# Side-chain replacements in a nanobody against an Oceanicaulis DUF6916 protein

The target is a DUF6916 family protein from Oceanicaulis, possibly a single domain of it. Its site combines a helical stretch with neighbouring strands and loops. All structures and outcomes here come from computation, and none from experiment.

Target sequence: MTTIEKLTADIFKPLVGETFDMEGRSLTLKTVSEGKAPTPSLPTPFTLEFSGPEDFHPMSAYALSHDAIGSHDLLIHRVGPSDEPLFQIIFG

Starting nanobody, numbered sequentially like the target: QVQLQESGGGLVQPGGSLRLSCAASGFISEHYLLRWYRQAPGEEREFVAFIWPIGGITNYADSVKGRFTISRDNGKNTLYLQMNSLKPEDTAVYFCVASDGNGRKSWGQGTQVTVSS

Predicted structure:
């Protein structure tokens, strides 16, 4: 199995600046932002922010893939200005 | 930021083996992503293998699965690539890469592997 079962902020931080595939679309990871876990036993919440194609208007979950993490179906949201869109995936 | 130096490349016949080493100048924390890439002349760099030190999670490009093994020395800042059953298509310059927790990558200078009869 080449797919990491549990995604954490620490897995994504070394991948800042790298390009991921989302069902044929190239998304570039710009930032990993962490929140505070409510207790030590719960995962730290975090948000991934990507740049990507101006014509991508996500409406559901899509498969995000990269050699280091495998493929994961993740809910993604478009934010930012229409000519410089950003895309966020929120964990927790 | 660590500095990386590859070694162990050379000329080998098909079916042979080589072990590549990548020595780091400083501490590689468990949060680094450690990878090998290769580049044949006129081609783009190609992923070969990675290791996440946390959990010892490894993965390989399909073209090298079952033949190559990535590992690291916990007591030393050294990354290894054991290459068995080498084929002419494995001929390339091999680079090690360490990615830190800010996405900064440190690349080695590369070591040449040539597989030729």
């Amino acid at each position: 199995m080449t797919t990491i079962e549990k995604l954490t902020a620490d897995i994504f931080k070394p991948l800042v600046g790298e390009t991921f595939d989302m069902e044929g679309r190239s998304l570039t990871l710009k930032t990993v932002s962490e929140g505070k876990a409510p207790t030590p036993s719960l995962p730290t919440p975090f948000t991934l922010e990507f740049s990507g194609p101006e014509d991508f208007h996500p409406m559901s979950a899509y498969a995000l893939s990269h050699d280091a993490i495998g493929s994961h179906d993740l809910l993604i949201h478009r934010v930012g200005p229409s000519d410089e869109p950003l895309f966020q995936i929120i964990f927790g | 930021q660590v500095q990386l130096q590859e070694s162990g490349g050379g000329l080998v016949q098909p079916g042979g083996s080589l072990r590549l080493s990548c020595a780091a100048s400083g501490f590689i924390s468990e949060h680094y992503l450690l990878r090998w890439y290769r580049q044949a002349p006129g081609e783009e760099r190609e992923f070969v293998a990675f290791i996440w030190p946390i959990g010892g999670i490894t993965n390989y490009a399909d073209s090298v699965k079952g033949r190559f093994t990535i590992s690291r020395d916990n007591g030393k800042n050294t990354l290894y690539l054991q290459m068995n059953s080498l084929k002419p298509e494995d001929t390339a310059v091999y680079f090690c890469v360490a990615s830190d927790g800010n996405g900064r990558k440190s690349w080695g200078q590369g070591t040449q592997v040539t597989v030729s009869s």

Initially, the binder's Leu33, Trp52 and Ser99 surround target Pro14. Binder Arg35 and Lys105 pair with target Glu18, while binder Phe47 and Phe50 rest on the target's Asp67 loop.

## 1. Gly101Ala

Binder Gly101, in CDR3, grazes target Lys13 and Pro14. Carrying Gly101Ala, the binder is predicted to attach about as firmly as before. Alanine brushes only Lys13, so its methyl group apparently adds little. The starting design remains the current lead.

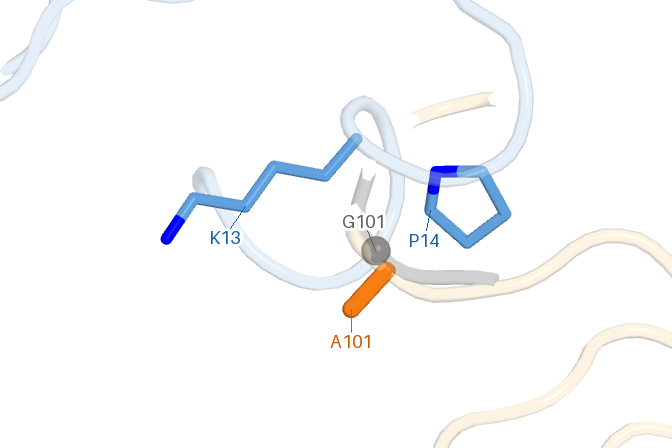
Gly101Ala near target Lys13 and Pro14, with the old side chain gray, the new one orange and target residues blue. Each close-up shows one of several predicted models, with close polar atoms joined by dashes; the text goes by what most predictions agree on, which may be fewer bonds.

## 2. His31Leu and Trp52Ile

Binder His31, in CDR1, skims target Asp10 and Pro14. Trp52, in CDR2, covers target Ile4, Ile11 and Pro14 and hydrogen-bonds to the Ala68 backbone. Here the pair lowers predicted binding and is discarded. No reliable pose emerges. Losing the broad indole ring may matter, but this step cannot separate the replacements.

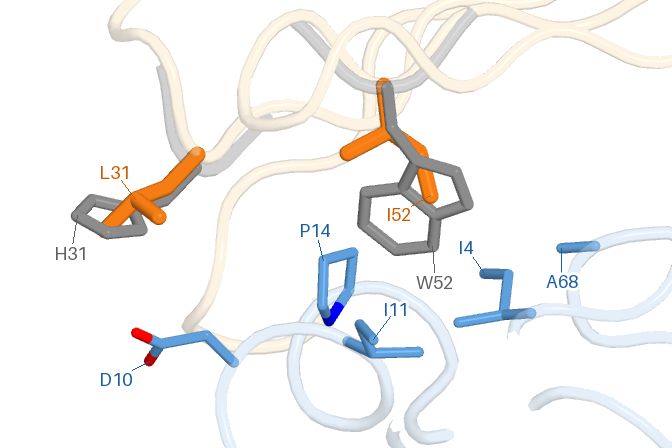
His31Leu and Trp52Ile overlaid on the earlier pose, near target Asp10, Ile11 and Pro14.

## 3. Gly101Phe and Gly103Val

In CDR3, Gly101 lightly contacts target Lys13 and Pro14, and Gly103 makes a backbone-to-backbone hydrogen bond with Lys13. The binder bearing both replacements is expected to engage the target far less tightly than the current lead, which stands. Its placement is uncertain. Either bulky residue could crowd the loop or restrict a conformation that glycine allows.

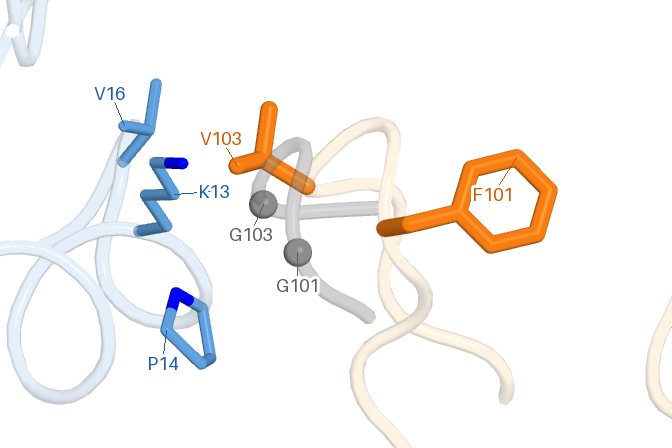
Gly101Phe and Gly103Val overlaid on the earlier pose, beside target Lys13, Pro14 and Val16.

## 4. Asp100Ile and Gly103Gln

Binder Asp100, also in CDR3, lies at the fringe of target Lys13 and Pro14, while Gly103 bonds to the Lys13 backbone. With these replacements, modelled attachment is much weaker, and neither is kept. The binding geometry is unresolved. Both failed pairs in CDR3 remove Gly103, but neither isolates its role.

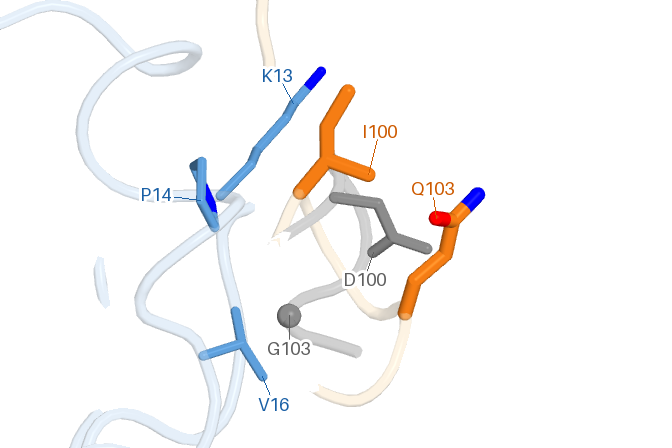
Asp100Ile and Gly103Gln overlaid on the earlier pose, beside target Lys13, Pro14 and Val16.

## 5. Arg35Lys

Binder Arg35, assigned to CDR1, forms a salt bridge with target Glu18. Here Arg35Lys sharply lowers computed binding, so arginine stays. The variant has no dependable pose despite retaining the charge. Arginine's longer reach and flat, multiply hydrogen-bonding guanidinium group probably suit this carboxylate better.

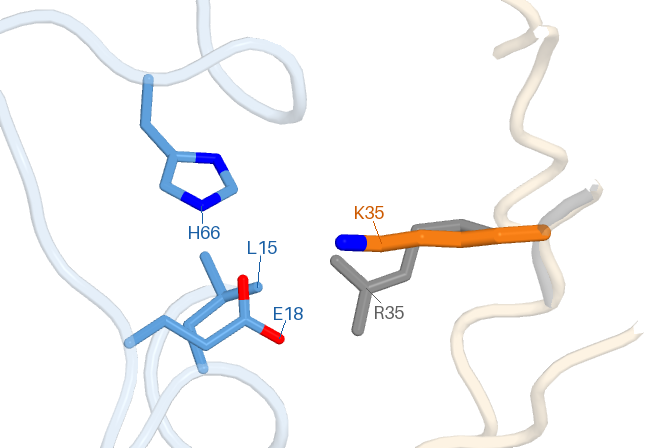
Arg35Lys overlaid on the earlier pose, near target Leu15, Glu18 and His66.

## 6. Phe50Tyr and Asn102Thr

Phe50, in CDR2, lies against target Asp67 and Ala68, and Asn102, in CDR3, grazes target Lys13 and Val16. The binder bearing this pair is predicted to hold far less tightly than the current lead and is set aside. Its contacts cannot be assigned confidently. The added hydroxyl might crowd the target loop, or branched threonine might distort CDR3.

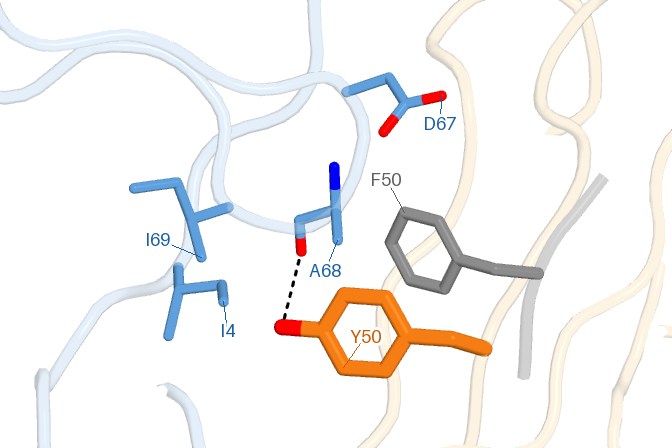
Phe50Tyr near target Ile4, Asp67, Ala68 and Ile69.

## 7. Leu33Phe

Binder Leu33, in CDR1, sits against target Pro14. Carrying Leu33Phe, the binder is expected to attach much less firmly, so leucine is retained. No convincing arrangement is found. Both side chains are hydrophobic, which suggests that the larger, rigid ring does not fit.

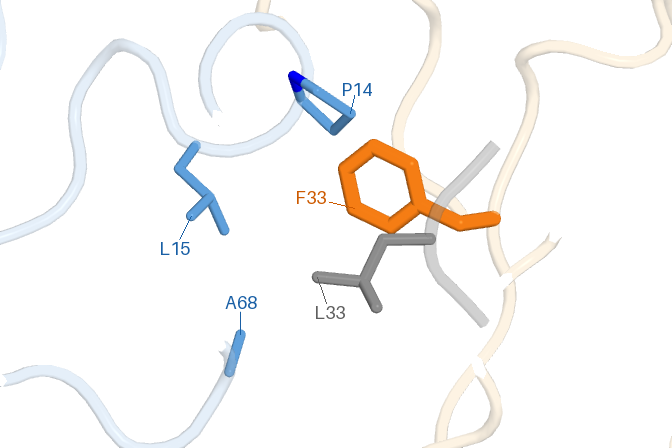
Leu33Phe overlaid on the earlier pose, near target Pro14, Leu15 and Ala68.

## 8. Trp52Ile

Binder Trp52 spans target Ile4, Ile11 and Pro14 and bonds to the Ala68 backbone. Alone, Trp52Ile lowers predicted binding and is dropped. The pose is again uncertain, and this replacement could account for the decline in step 2. Isoleucine has neither an aromatic face nor a side-chain hydrogen-bond donor, and either absence may matter.

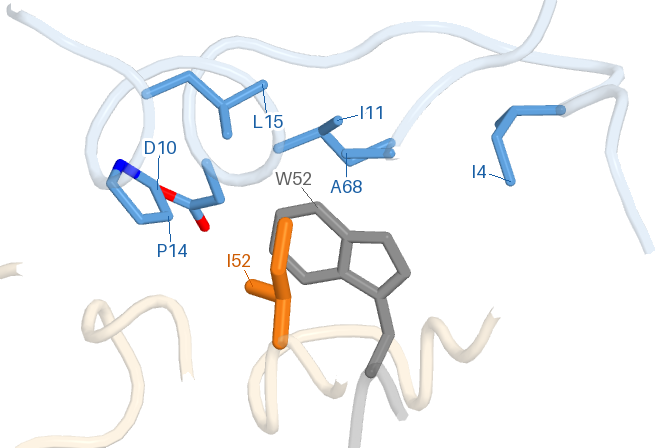
Trp52Ile near target Ile4, Ile11, Pro14 and Ala68.

## 9. Ser99His

Binder Ser99, in CDR3, nestles against target Pro14. The binder bearing Ser99His engages far less tightly in the model than the current lead, which is unchanged. It lacks a well-defined pose. An imidazole ring may be too large for the space beside the proline.

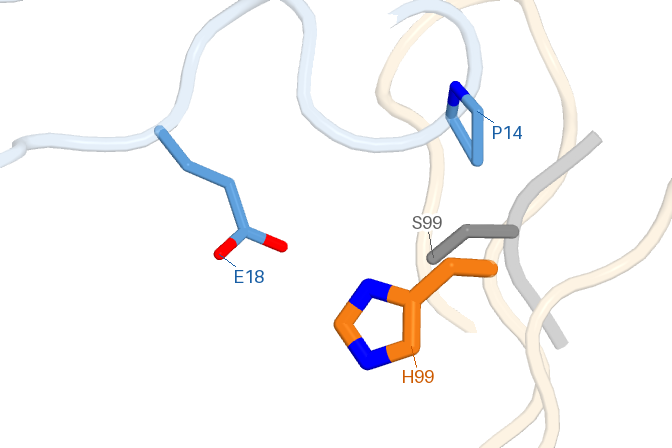
Ser99His near target Pro14 and Glu18.

## 10. Trp52Leu

This replacement also removes the indole that contacts target Ile4, Ile11, Pro14 and Ala68. Carrying Trp52Leu, the binder is predicted to attach far less firmly, and tryptophan stays. The model cannot place it reliably. With two aliphatic residues faring poorly, hydrophobicity alone seems insufficient here.

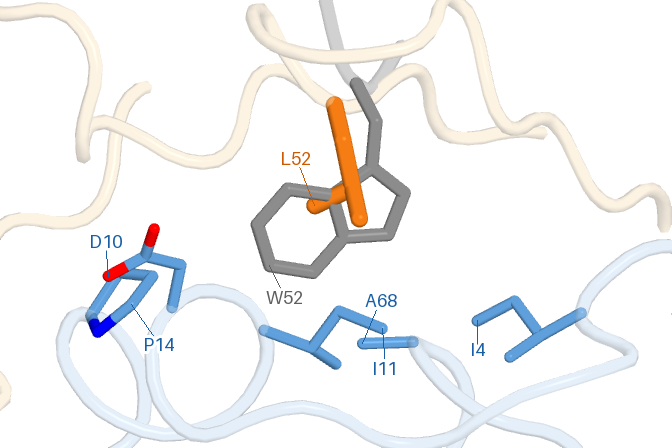
Trp52Leu near target Ile4, Ile11, Pro14 and Ala68.

## 11. Phe50Asn and Gly101Arg

Binder Phe50 rests on target Asp67 and Ala68, while Gly101 only skirts target Lys13 and Pro14. Here the pair raises predicted binding, and the variant becomes the current lead.

Asn50 retains contact with Ala68. Arg101 forms a salt bridge with target Asp10, although it also approaches the positively charged Lys13. Binder Leu33 gains contact with target Leu15. The new charge pair or a closer fit around the smaller Asn50 could explain the gain, and neither replacement can be credited alone.

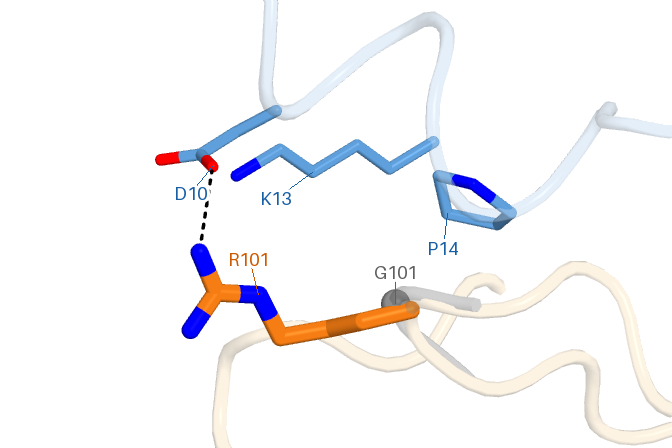
Gly101Arg near target Asp10, Lys13 and Pro14.

## 12. Arg35Tyr

Binder Arg35 still pairs with target Glu18. The binder bearing Arg35Tyr is computed to engage much less tightly than the current lead and is discarded. No trustworthy pose results. Neutral tyrosine cannot form the salt bridge, and together with the lysine result this suggests that both charge and shape matter.

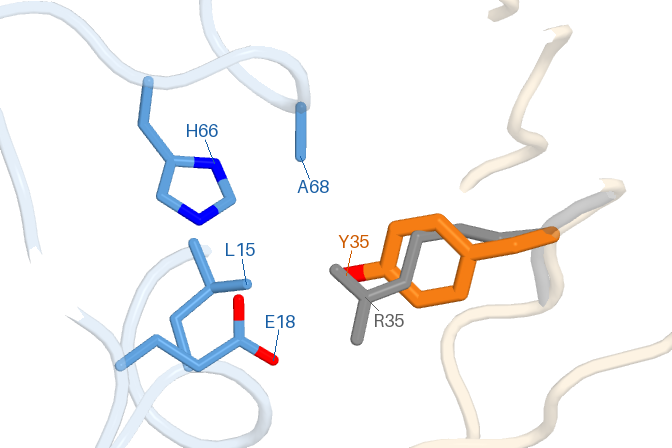
Arg35Tyr overlaid on the earlier pose, near target Leu15, Glu18 and His66.

## 13. Pro53Leu

Binder Pro53, in CDR2, has no persistent target contact. Carrying Pro53Leu, the binder is predicted to attach more firmly, and this variant takes over as the current lead.

Leu53 makes no lasting contact either, but its neighbours do. Trp52 gains a hydrogen bond to the target's Ile11 backbone and contact with Ile69, and binder Ile54 settles against target Asp10. Removing proline's backbone constraint may let CDR2 fit better. The salt bridge between Arg101 and Asp10 disappears, so this design apparently does not depend on it.

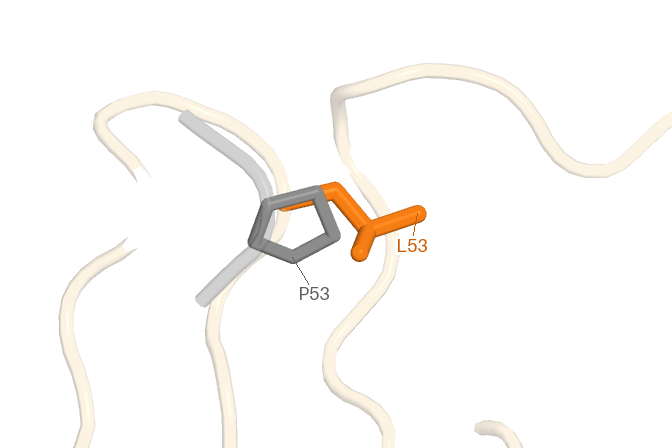
Pro53Leu, with no target residue close enough to be drawn.

## 14. Trp52Tyr

Binder Trp52 now contacts target Ile4, Ile11, Ala68 and Ile69 and bonds to the Ile11 backbone. Here Trp52Tyr raises modelled binding and is adopted into the current lead.

Tyr52 keeps the hydrogen bond and the packing against Ile11 and Ala68, but gives up Ile4 and Ile69. Unlike isoleucine and leucine, which were tried in the starting design, it preserves an aromatic ring bearing a donor. The shorter reach across the target does not itself explain the improvement.

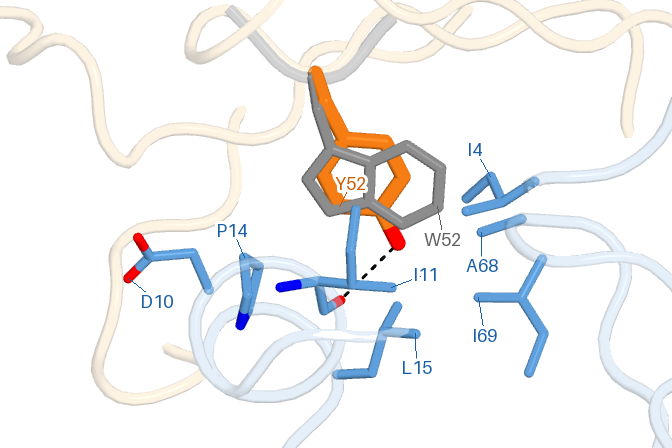
Trp52Tyr near target Ile4, Ile11, Ala68 and Ile69.

## 15. Asp100Ile

Binder Asp100 makes only glancing contact with target Lys13 and Pro14. The binder bearing Asp100Ile is expected to engage far less tightly than the current lead, so aspartate stays. Its pose is indeterminate, and such faint contacts do not explain the loss. Aspartate may support the shape of CDR3. This replacement could also have caused the drop in step 4, leaving the role of Gly103 open.

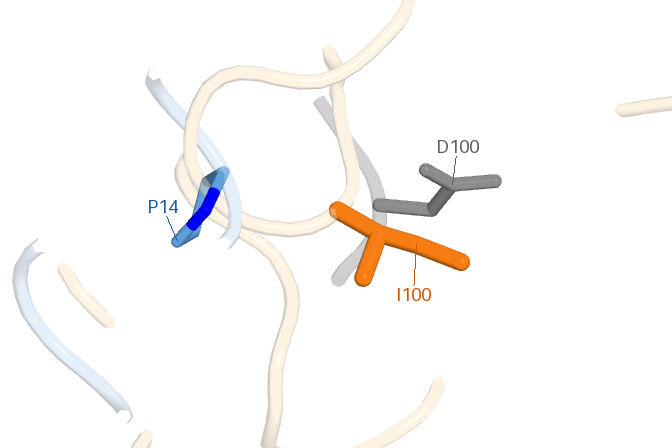
Asp100Ile overlaid on the earlier pose, near target Pro14.

## 16. Asn102Asp

Binder Asn102 brushes target Lys13 and Val16. Carrying Asn102Asp, the binder is predicted to attach with about equal firmness, and the current lead is retained. The similarly shaped aspartate makes the same light contacts, with no salt bridge to Lys13, so its charge seems to add little.

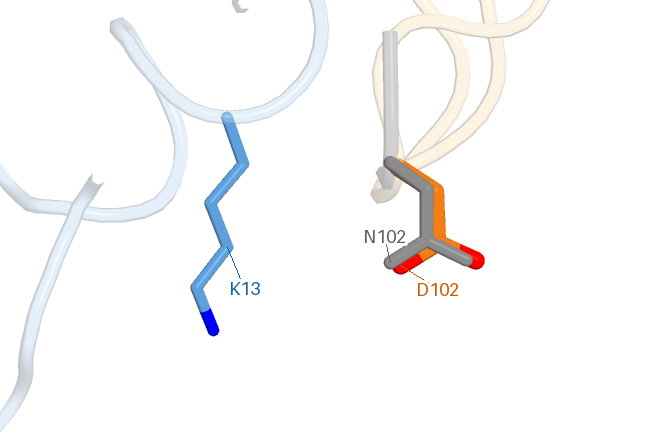
Asn102Asp near target Lys13.

## The final design and what the target favors

The best design overall comes from step 14 and carries Phe50Asn, Trp52Tyr, Pro53Leu and Gly101Arg. It is predicted to bind far better than the starting nanobody, with a confidently modelled interface.

Final sequence: QVQLQESGGGLVQPGGSLRLSCAASGFISEHYLLRWYRQAPGEEREFVANIYLIGGITNYADSVKGRFTISRDNGKNTLYLQMNSLKPEDTAVYFCVASDRNGRKSWGQGTQVTVSS

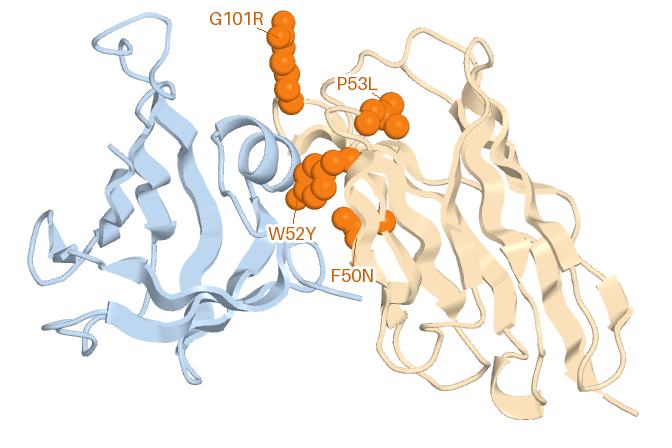
The final complex, with the target pale blue, the binder pale orange and the side chains that differ from the start as orange spheres.

The predictions favor compact packing on the target's helix, with binder Leu33 against Pro14 and Leu15 and a small Ser99 beside Pro14. Target Glu18 is best met by arginine at binder position 35, accompanied by Lys105. Position 52 favors an aromatic residue with a hydrogen-bond donor, best of all tyrosine bonded to target Ile11, with leucine preferred over proline at position 53.

Binder Asn50 and Asn59 hydrogen-bond to the target backbone at Ala68 and Asp67, respectively, and binder Gly103 to that of Lys13. Binder Phe47, Ile54, Ile57 and Tyr60 add packing on target Asp67, Asp10, Ile4 and Met1, in that order. None of these positions is tested alone.

The predictions argue against rings at binder positions 33 and 99, lysine or tyrosine at 35, aliphatic residues at 52, and isoleucine in place of Asp100. Replacing Gly103 also warrants caution, although that evidence comes only from paired replacements.